# Mutations in an antibody Fv modelled against a Streptomyces antibiotic biosynthesis monooxygenase

Target monooxygenase: MQPAAIEVVRFTVDPANTDKLLAEHPRFAAAVRENCEGLRSLKLLRVDERTWIDVAEWETRAHALKAAEALPELPACRPLFALIDEGLSMDVGEIAAQD

Starting Fv: VH: EVKLEESGGGLVQPGGSLKLSCAASGFDIDDFYMSWVRQTPDKRLELVAATRHDGSKIYYPDSVKGRFTISRDRAKNTLYLQMSSLKSEDTAMYYCTRDGPNGAGYLDYWGQGTLVTVSA VL: DIVMTQSQKFMSTSVGDRVTVTCKASQNVYKVFAWYQQKPGQSPKGLIYSATIRLSGVPDRFIGSGSGTDFTLTISNVQSGDLAEYFCQQGRNGRPTFGAGTKLELK

Folding the sequences together gives this model.
């Protein structure tokens, strides 16, 4: 049994599009669940006026990486991706300890 | 299957013009940032044009600004590079490239390239 | 413009060795950074994006690391098919710039 994984994606959005991002993110989450396997949770964090973090828990690291490869090709994800100015980092880590 | 196929390269004299084409298949070019990258004979890679998936934001480096124009034909799913006032330093292999829609900043597909030679 | 510096133009190696290619950015690029492999007569091929994430089909002996300004590509258990040129690239602000390349050659 492979360990669960956390995906952390840091990105920027023009502050003028904050309301659009918040409206679109639940639609993005639904598209991920419909088209990809293994998503357990997805949380959108606001770091500052333009910087955001998506935190996703996946059943395995492989699920997360497969989704990362597939999602850019999905038309249902286009409205969310169109709001992103820059993808600053993406990390996928296996949960090694949990308390 | 994602494919990018460039055409339109050739030999041209300094001051001349050339229009490069990039036929895309397996995806809709309106969903992706698209760009042209050239590789000069010394193997250096240089972006020469980039456009946002909706065409709203276009970037040219100073080396080609005013001389090169990127455009799309959405009906043909084709990207173009119109080059004018060509110089010998524009001699290069020209690649059509795709960036992802999320601004990830890497070029995930490259065509095979089309050679442009600018020589008197 | 962000300048990407690959300090070694050539590296000699043998099959089975471990090699490390380095790349330095002139300013912070976070993890908006990729590695490409180019074999003679071919277009560049993506290996690693976001500094550390291998593209599909890339063997796990290719390991990218770094963030900010200092980046490395480590190739363990070098094979003859790995003898190629390697380019680093940053992609901040939709304005990618590339390193000059590092050619991996058989000793």
């Amino acid at each position: 049994m492979q360990p669960a994984a956390i995906e952390v994606v840091r990105f920027t959005v023009d502050p003028a599009n904050t309301d659009k991002l918040l409206a679109e993110h639940p639609r993005f989450a639904a598209a991920v669940r419909e088209n990809c396997e293994g998503l357990r949770s997805l949380k959108l964090l606001r770091v500052d006026e333009r910087t955001w973090i998506d935190v996703a828990e996946w059943e395995t690291r492989a699920h997360a990486l497969k989704a990362a490869e597939a999602l850019p090709e999905l038309p249902a994800c286009r409205p969310l991706f169109a709001l992103i100015d820059e993808g600053l980092s993406m990390d996928v880590g296996e949960i090694a300890a949990q308390d | 299957e994602v494919k990018l196929e460039e055409s339109g390269g050739g030999l041209v004299q300094p001051g001349g013009s050339l229009k490069l084409s990039c036929a895309a298949s397996g995806f809709d070019i309106d969903d992706f940032y698209m760009s042209w990258v050239r590789q000069t004979p010394d193997k250096r890679l240089e972006l020469v044009a980039a456009t946002r998936h909706d065409g709203s934001k276009i970037y040219y480096p100073d080396s080609v600004k005013g001389r090169f124009t990127i455009s799309r034909d959405r009906a043909k799913n084709t990207l173009y590079l119109q080059m004018s006032s060509l110089k010998s330093e524009d001699t290069a292999m020209y690649y059509c490239t795709r960036d992802g829609p999320n601004g990830a900043g890497y070029l995930d597909y490259w065509g095979q390239g089309t050679l442009v030679t600018v020589s008197a | 413009d962000i300048v990407m510096t690959q300090s070694q133009k050539f590296m000699s190696t043998s099959v089975g060795d471990r090699v490390t290619v380095t790349c330095k950015a002139s300013q912070n690029v976070y993890k908006v950074f990729a590695w490409y492999q180019q074999k003679p007569g071919q277009s560049p091929k993506g290996l690693i994006y976001s500094a550390t994430i291998r593209l599909s089909g890339v063997p796990d002996r290719f390991i990218g690391s770094g963030s900010g300004t200092d980046f490395t590509l480590t190739i363990s258990n070098v094979q003859s098919g790995d003898l190629a040129e390697y380019f680093c690239q940053q992609g901040r602000n939709g304005r990618p710039t590339f390193g000059a390349g590092t050619k991996l050659e058989l000793k």

The site spans a helical region of the target, including Pro72, Arg78 and Phe81, and the stretch from Asp85 to Asp91. In the starting model, the heavy chain (HC) lies mainly against the helices and the light chain (LC) runs along the strand from Glu86 to Asp91.

All structures and effects are computed, and none is measured. Numbering is sequential along each chain, and residues without an HC or LC label belong to the target. Each variant is made from, and compared with, the reference, meaning the best design so far.

## HC Phe32Ile, HC Asn102Gln, HC Ala104Gly

This variant is predicted to be a much weaker binder than the reference. In the reference, HC Phe32 (CDR-H1) rests on Pro72 and Glu73, HC Asn102 (CDR-H3) rests on Phe81, and HC Ala104 grazes Gly87. The variant has no reliable placement, so lost aromatic packing and a looser loop are only possible explanations.

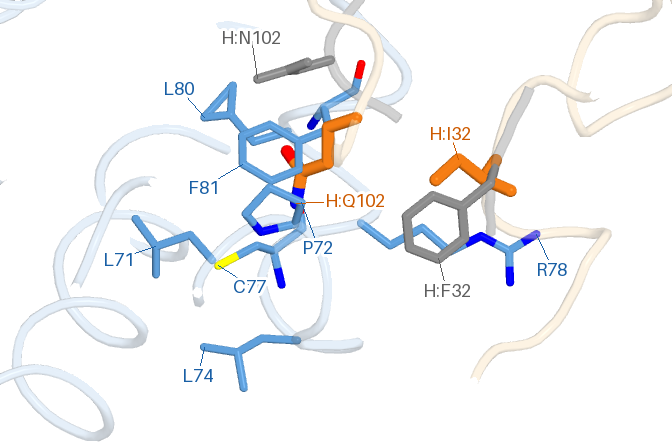
HC Asn102Gln and HC Phe32Ile, overlaid on the earlier pose near Pro72 and Phe81, with old side chains gray, new ones orange and target residues blue. In every panel, a dashed line is a polar contact in that particular model; only those that persist from model to model count as bonds in the text.

## HC Asp30Arg, LC Tyr49Asn, LC Asn93Arg

Given these mutations, predicted binding stays about level. HC position 30 loses its backbone hydrogen bond to Arg78, and framework LC position 49 loses marginal contact with Ala68 and Met90. LC Arg93 (CDR-L3) keeps the hydrogen bond to Glu86, plausibly because it uses the main chain.

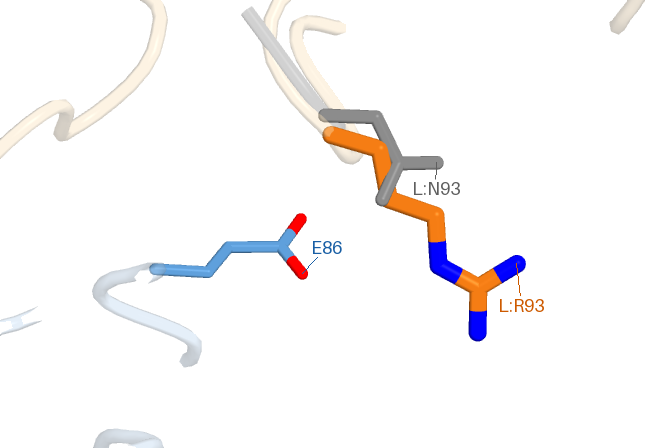
LC Asn93Arg beside Glu86.

## LC Tyr30Leu, LC Ile53Ser, LC Asn93Val

The likely result is a large loss in predicted affinity. The original residues cover Leu88, cover Met90 and hydrogen-bond to Glu86, respectively. Serine at LC position 53 (CDR-L2) offers methionine little nonpolar surface, but the variant's pose is too uncertain to locate the cause.

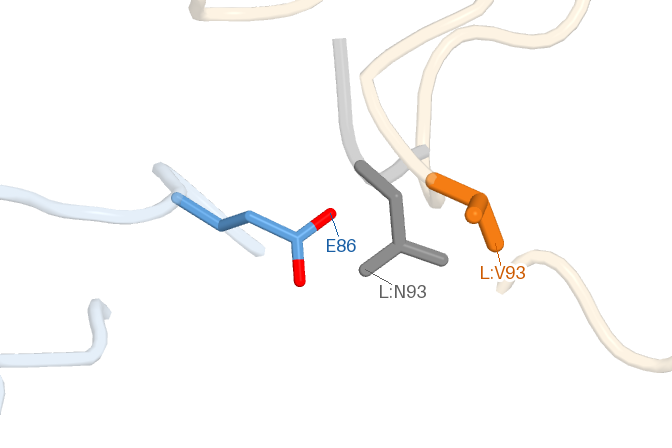
LC Asn93Val overlaid on the earlier pose beside Glu86.

## HC Phe32Ile, LC Arg92Gln

This variant is expected to bind far less avidly than the reference. HC Ile32 loses the packing against Pro72 and Glu73, while neutral LC Gln92 cannot keep the salt bridge to Glu86. HC Asp31 also loses its salt bridge to Arg78. A new hydrogen bond from LC Tyr49 to the Ala68 backbone apparently does not compensate.

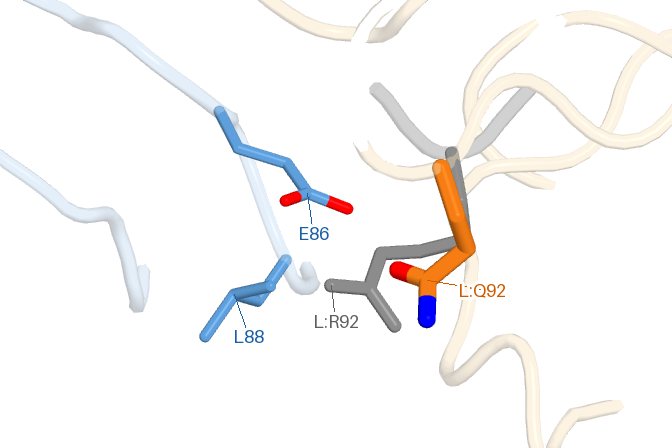
LC Arg92Gln near Glu86 and Leu88.

## HC Ala104Pro, LC Ser50Gly, LC Gly91Ser

These mutations greatly weaken the modelled interaction. The original residues only brush Gly87, Met90 and Glu86, respectively, and the variant yields no dependable pose. Contacts do not explain the loss, although exchanges involving proline and glycine can reshape loops.

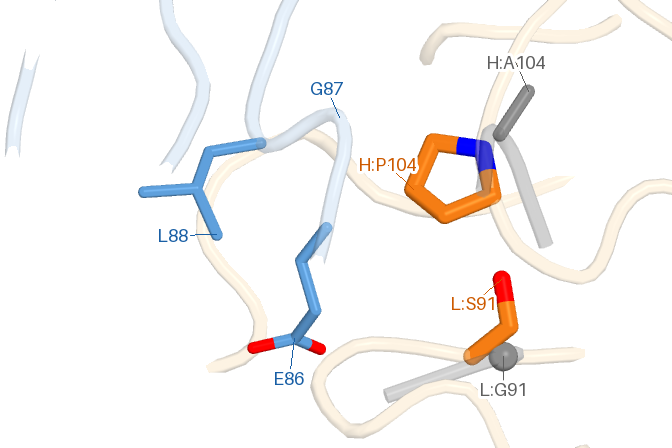
HC Ala104Pro and LC Gly91Ser overlaid on the earlier pose near Glu86, Gly87 and Leu88.

## HC Phe27Tyr, LC Lys31Phe

This variant is a far weaker predicted binder, and its placement is uncertain. HC Phe27 scarcely reaches Glu73, whereas LC Lys31 (CDR-L1) pairs its backbone with Leu88, lies against Ser89 and forms a salt bridge with Asp91. Removing that positive charge is the likelier cause.

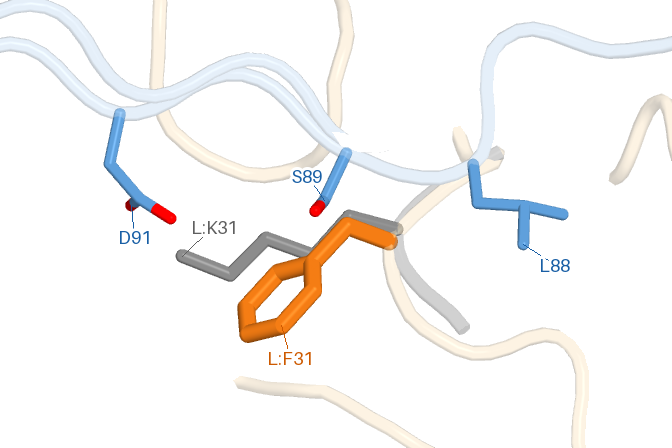
LC Lys31Phe overlaid on the earlier pose near Leu88, Ser89 and Asp91.

## HC Arg52Leu, HC Asn102Met, HC Gly103Tyr

Computed binding drops with these mutations. HC Leu52 (CDR-H2) loses the hydrogen bond to the Ala82 backbone, and HC Met102 only skims Phe81. HC Tyr103 trades backbone pairing with Gly87 for packing on Val9 and Met90. The pose shifts and HC His53 leaves Ala82, suggesting that CDR-H2 loses its hold.

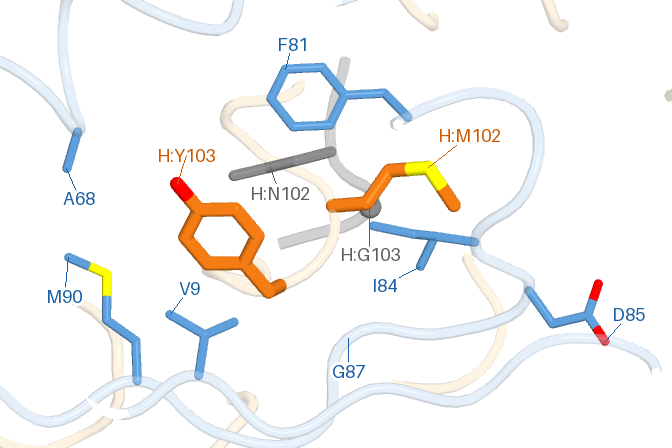
HC Gly103Tyr and HC Asn102Met near Val9, Phe81 and Met90, with the old binder overlaid on the new pose.

## HC Gly100Asp, HC Asn102Arg, HC Gly103Tyr

The models point to a gain in affinity, and this variant becomes the reference. HC Asp100 reaches Pro72, which the glycine did not, and the longer HC Arg102 extends the packing from Phe81 to Ile84. HC Tyr103 replaces the Gly87 pairing with a hydrogen bond to the Ala68 backbone and packing on Pro72.

LC Tyr49 and LC Ser50 settle onto Met90 and LC Ser56 bonds to Glu69, while HC Pro101 and LC Tyr30 lose packing. Since HC Gly103Tyr also occurs in the preceding variant, its value appears to depend on the accompanying residues.

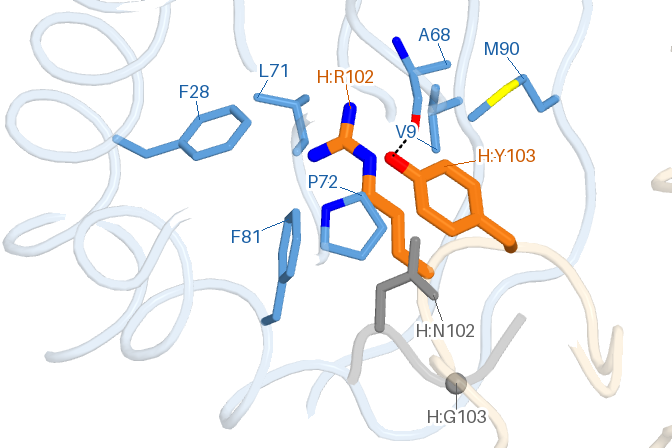
HC Asn102Arg and HC Gly103Tyr near Ala68, Pro72 and Phe81.

## HC Asp31Tyr, LC Tyr30Glu, LC Pro96Ala

This variant is expected to bind more avidly and becomes the reference. HC Tyr31 gives up the salt bridge to Arg78 but still lies against it, an arrangement suited to an aromatic ring. LC Glu30 turns a marginal Leu88 contact into a salt bridge with Arg10. LC position 96 stays out of contact. The new charge pair may help, but its effect is not isolated.

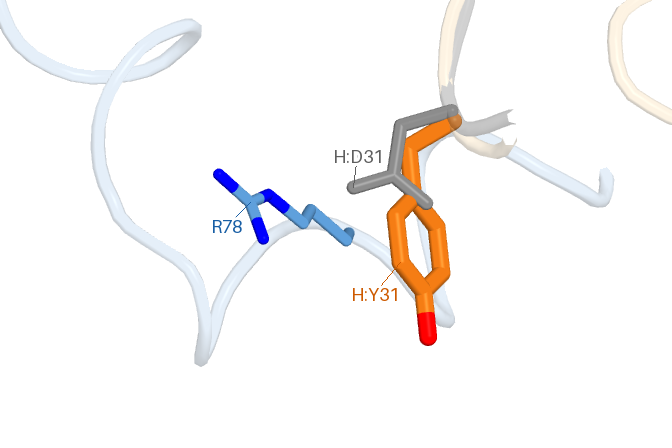
HC Asp31Tyr beside Arg78.

## HC Tyr31Lys, HC Arg102Tyr, LC Ser50Thr

These mutations leave the predicted interaction essentially unchanged and are not retained. HC Lys31 exchanges packing on Arg78 for a backbone hydrogen bond. HC Tyr102 leaves Ala68 and Pro72, lies among Val9, Phe11, Phe81 and Ile84, and hydrogen-bonds to Asp54. LC Thr50 keeps serine's packing and hydrogen bond at Met90. New Arg78 contacts from HC Phe32 and HC Asp100 may be offset by HC Asp108 approaching the like-charged Glu73.

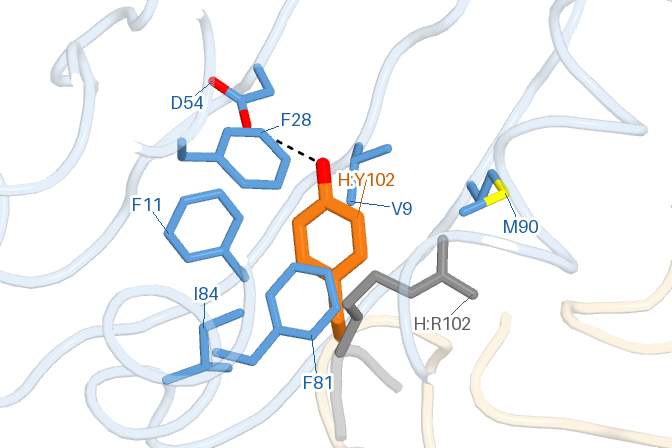
HC Arg102Tyr among Val9, Phe11, Asp54, Phe81 and Ile84.

## HC Pro101Met, LC Lys31Tyr

This variant is modelled as a much weaker binder. HC Met101 keeps the proline's contact with Phe81 but not with Pro72. LC Tyr31 remains against Ser89 but loses both the Asp91 salt bridge and the Leu88 backbone pairing, and LC Ser50 stops packing on Met90. The hold on the strand seems to matter more than new hydrogen bonds from HC Arg52.

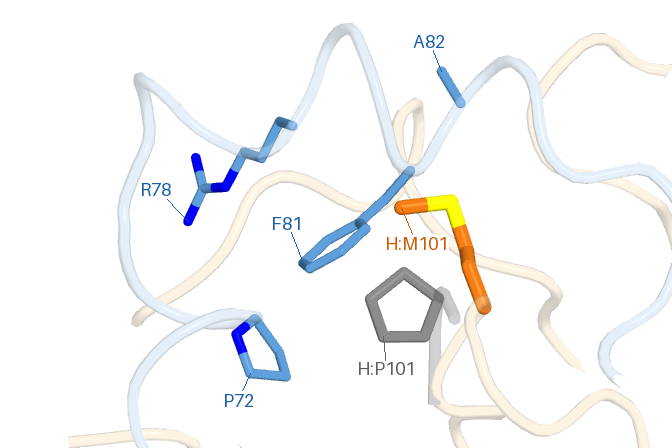
HC Pro101Met near Pro72 and Phe81.

## HC Tyr109Leu, LC Arg92Lys

Predicted binding falls sharply with this pair. HC position 109 loses only a faint contact with Glu73. LC Lys92 keeps the charge but not the salt bridge or packing at Glu86, and LC Lys31 loses its pairing with Leu88. Arginine's reach and broad guanidinium group may therefore be needed here.

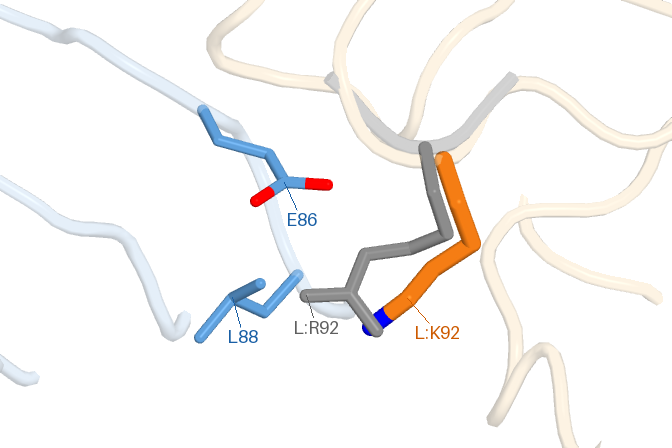
LC Arg92Lys near Glu86 and Leu88.

## HC Asp99Ser, LC Leu55Ile

The prediction is a gain in affinity, and this variant becomes the reference. Neither new residue makes steady target contact, and the old ones made little or none. Elsewhere, HC Tyr31 gains a backbone hydrogen bond to Arg78, HC Phe32 packs against it, and HC Asp100 forms a salt bridge with it. LC Ser56 loses its backbone bond to Glu69. The benefit is presumably indirect, perhaps through loop positioning.

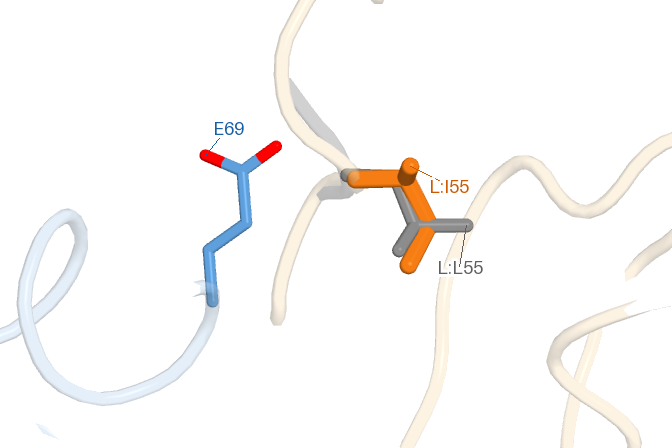
LC Leu55Ile near Glu69.

## HC Tyr31Trp, HC Ala104Ser, LC Asn93His

This variant is expected to bind less avidly than the reference. HC Trp31 still covers Arg78 but lacks the backbone hydrogen bond, and HC Phe32 leaves that residue. HC Ser104 loses slight contact with the strand, while LC His93 keeps the bond to Glu86. HC Tyr33 and HC Arg52 both release Asp85, which may contribute.

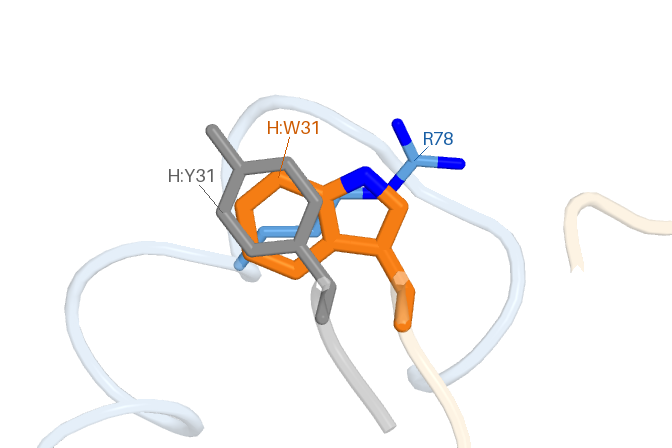
HC Tyr31Trp beside Arg78.

## HC Ala104Glu, LC Tyr49Phe, LC Arg92Lys

These mutations greatly weaken the computed interaction. HC Glu104 puts a carboxylate near the acidic Asp85 and Glu86, where repulsion is plausible, and LC Lys92 again fails to bridge to Glu86. LC Phe49 preserves the packing on Met90. Nearby, HC Arg52 loses its Asp85 salt bridge, and CDR-H1 loosens around Arg78.

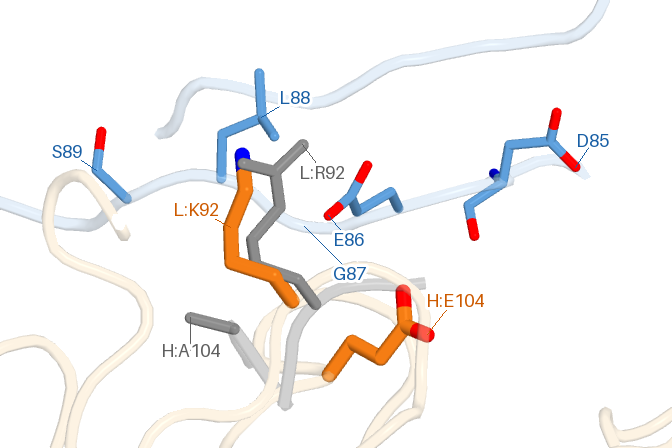
LC Arg92Lys and HC Ala104Glu near Asp85 and Glu86.

## HC Pro101Trp, HC Ala104Ser, LC Lys31Tyr

This variant is predicted to be a far weaker binder. In this reference, HC Pro101 rests on Ile84 and pairs its backbone with Gly87; the bulky tryptophan lies on Pro72 and Phe81 instead. HC Ser104 remains peripheral, and LC Tyr31 again loses Asp91 and Leu88. Contacts around Arg78 also disappear, and a new salt bridge from HC Arg102 to Glu7 appears insufficient to compensate.

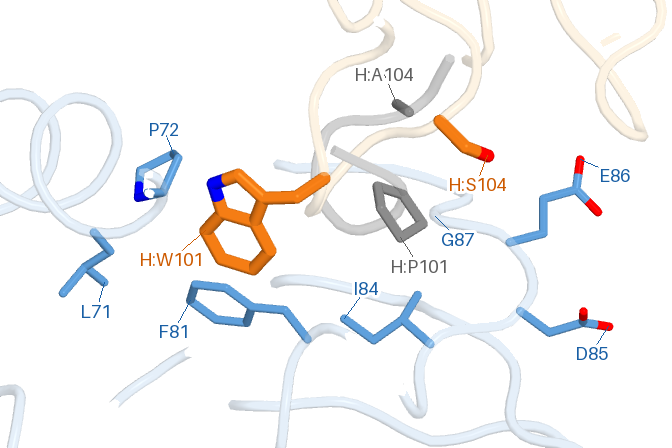
HC Pro101Trp and HC Ala104Ser near Pro72, Phe81 and Gly87.

## HC Tyr31Val, HC Ala104Phe, LC Ser56Asn

Modelled binding declines with these mutations. HC Val31 touches Arg78 without the backbone hydrogen bond, and LC Asn56 touches Glu69 without serine's hydrogen bond. HC Phe104 presses on Asp85, a poor partner for a nonpolar ring. HC Pro101 moves from Ile84 to Phe81, and HC Phe32 and HC Asp100 release Arg78, suggesting displaced loops.

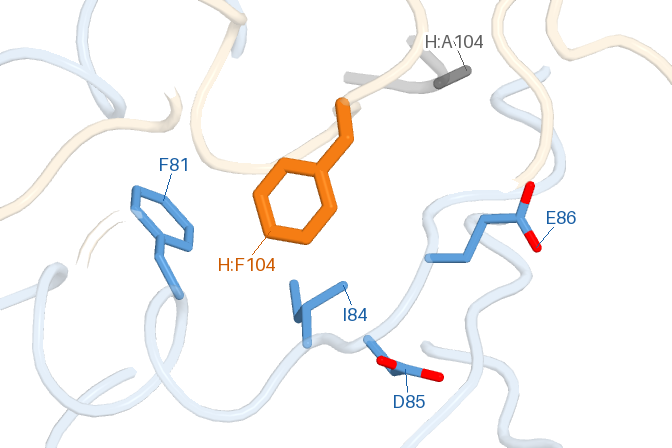
HC Ala104Phe near Asp85 and Glu86, with the old binder overlaid on the new pose.

## HC Tyr103Ser, LC Asn93His

The expected result is a loss in affinity. HC Ser103 loses tyrosine's hydrogen bond to Ala68 and its packing on Ala68, Pro72 and Met90. Contacts around Arg78 also fall away, although HC Lys57 gains a salt bridge to Asp85. LC His93 retains the Glu86 bond, so the missing ring is the more probable cause.

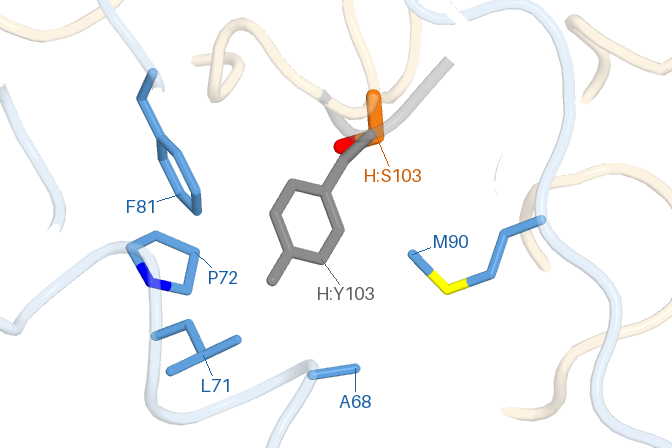
HC Tyr103Ser near Ala68, Pro72 and Met90.

## Final design

The best design carries HC Asp31Tyr, HC Asp99Ser, HC Gly100Asp, HC Asn102Arg and HC Gly103Tyr, together with LC Tyr30Glu, LC Leu55Ile and LC Pro96Ala. It is predicted to bind far better than the starting Fv, with a confidently modelled interface.

Final Fv: VH: EVKLEESGGGLVQPGGSLKLSCAASGFDIDYFYMSWVRQTPDKRLELVAATRHDGSKIYYPDSVKGRFTISRDRAKNTLYLQMSSLKSEDTAMYYCTRSDPRYAGYLDYWGQGTLVTVSA VL: DIVMTQSQKFMSTSVGDRVTVTCKASQNVEKVFAWYQQKPGQSPKGLIYSATIRISGVPDRFIGSGSGTDFTLTISNVQSGDLAEYFCQQGRNGRATFGAGTKLELK

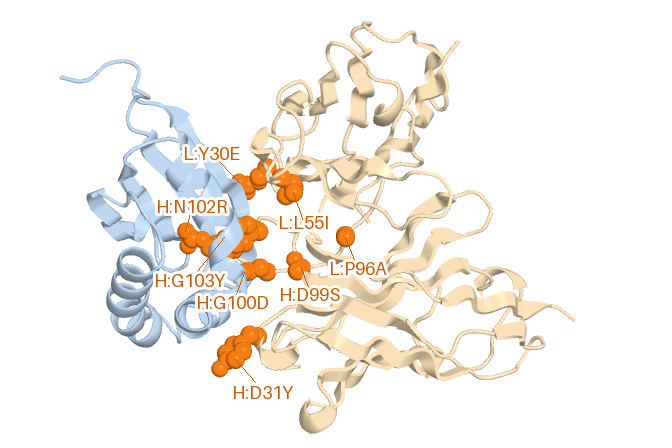
The final complex, with the target pale blue, the binder pale orange and side chains that differ from the start as orange spheres.

## What the predictions favor

Along the strand, the predictions favor lysine at LC 31 for Asp91 and arginine at LC 92 for Glu86. Every variant replacing either fares far worse, though always alongside other mutations. LC Glu30 complements Arg10, while LC Tyr49, LC Ser50 and LC Ile53 cover Met90. LC 93 bonds through its backbone and appears less demanding.

Around Arg78, the favored arrangement is aromatic residues at HC 31 and HC 32 with aspartate at HC 100. CDR-H3 suits proline at HC 101, a large residue with a polar tip at HC 102 (arginine, or possibly tyrosine), and tyrosine at HC 103 to span Ala68, Pro72 and Met90. HC Arg52 and HC Tyr33 hold Asp85, and HC Arg98 pairs with Glu73.

The predictions argue against aromatic residues at LC 31, lysine or glutamine at LC 92, bulkier residues at HC 101 and a small one at HC 103. They also favor keeping alanine at HC 104, where bulk or negative charge would meet Asp85 and Glu86.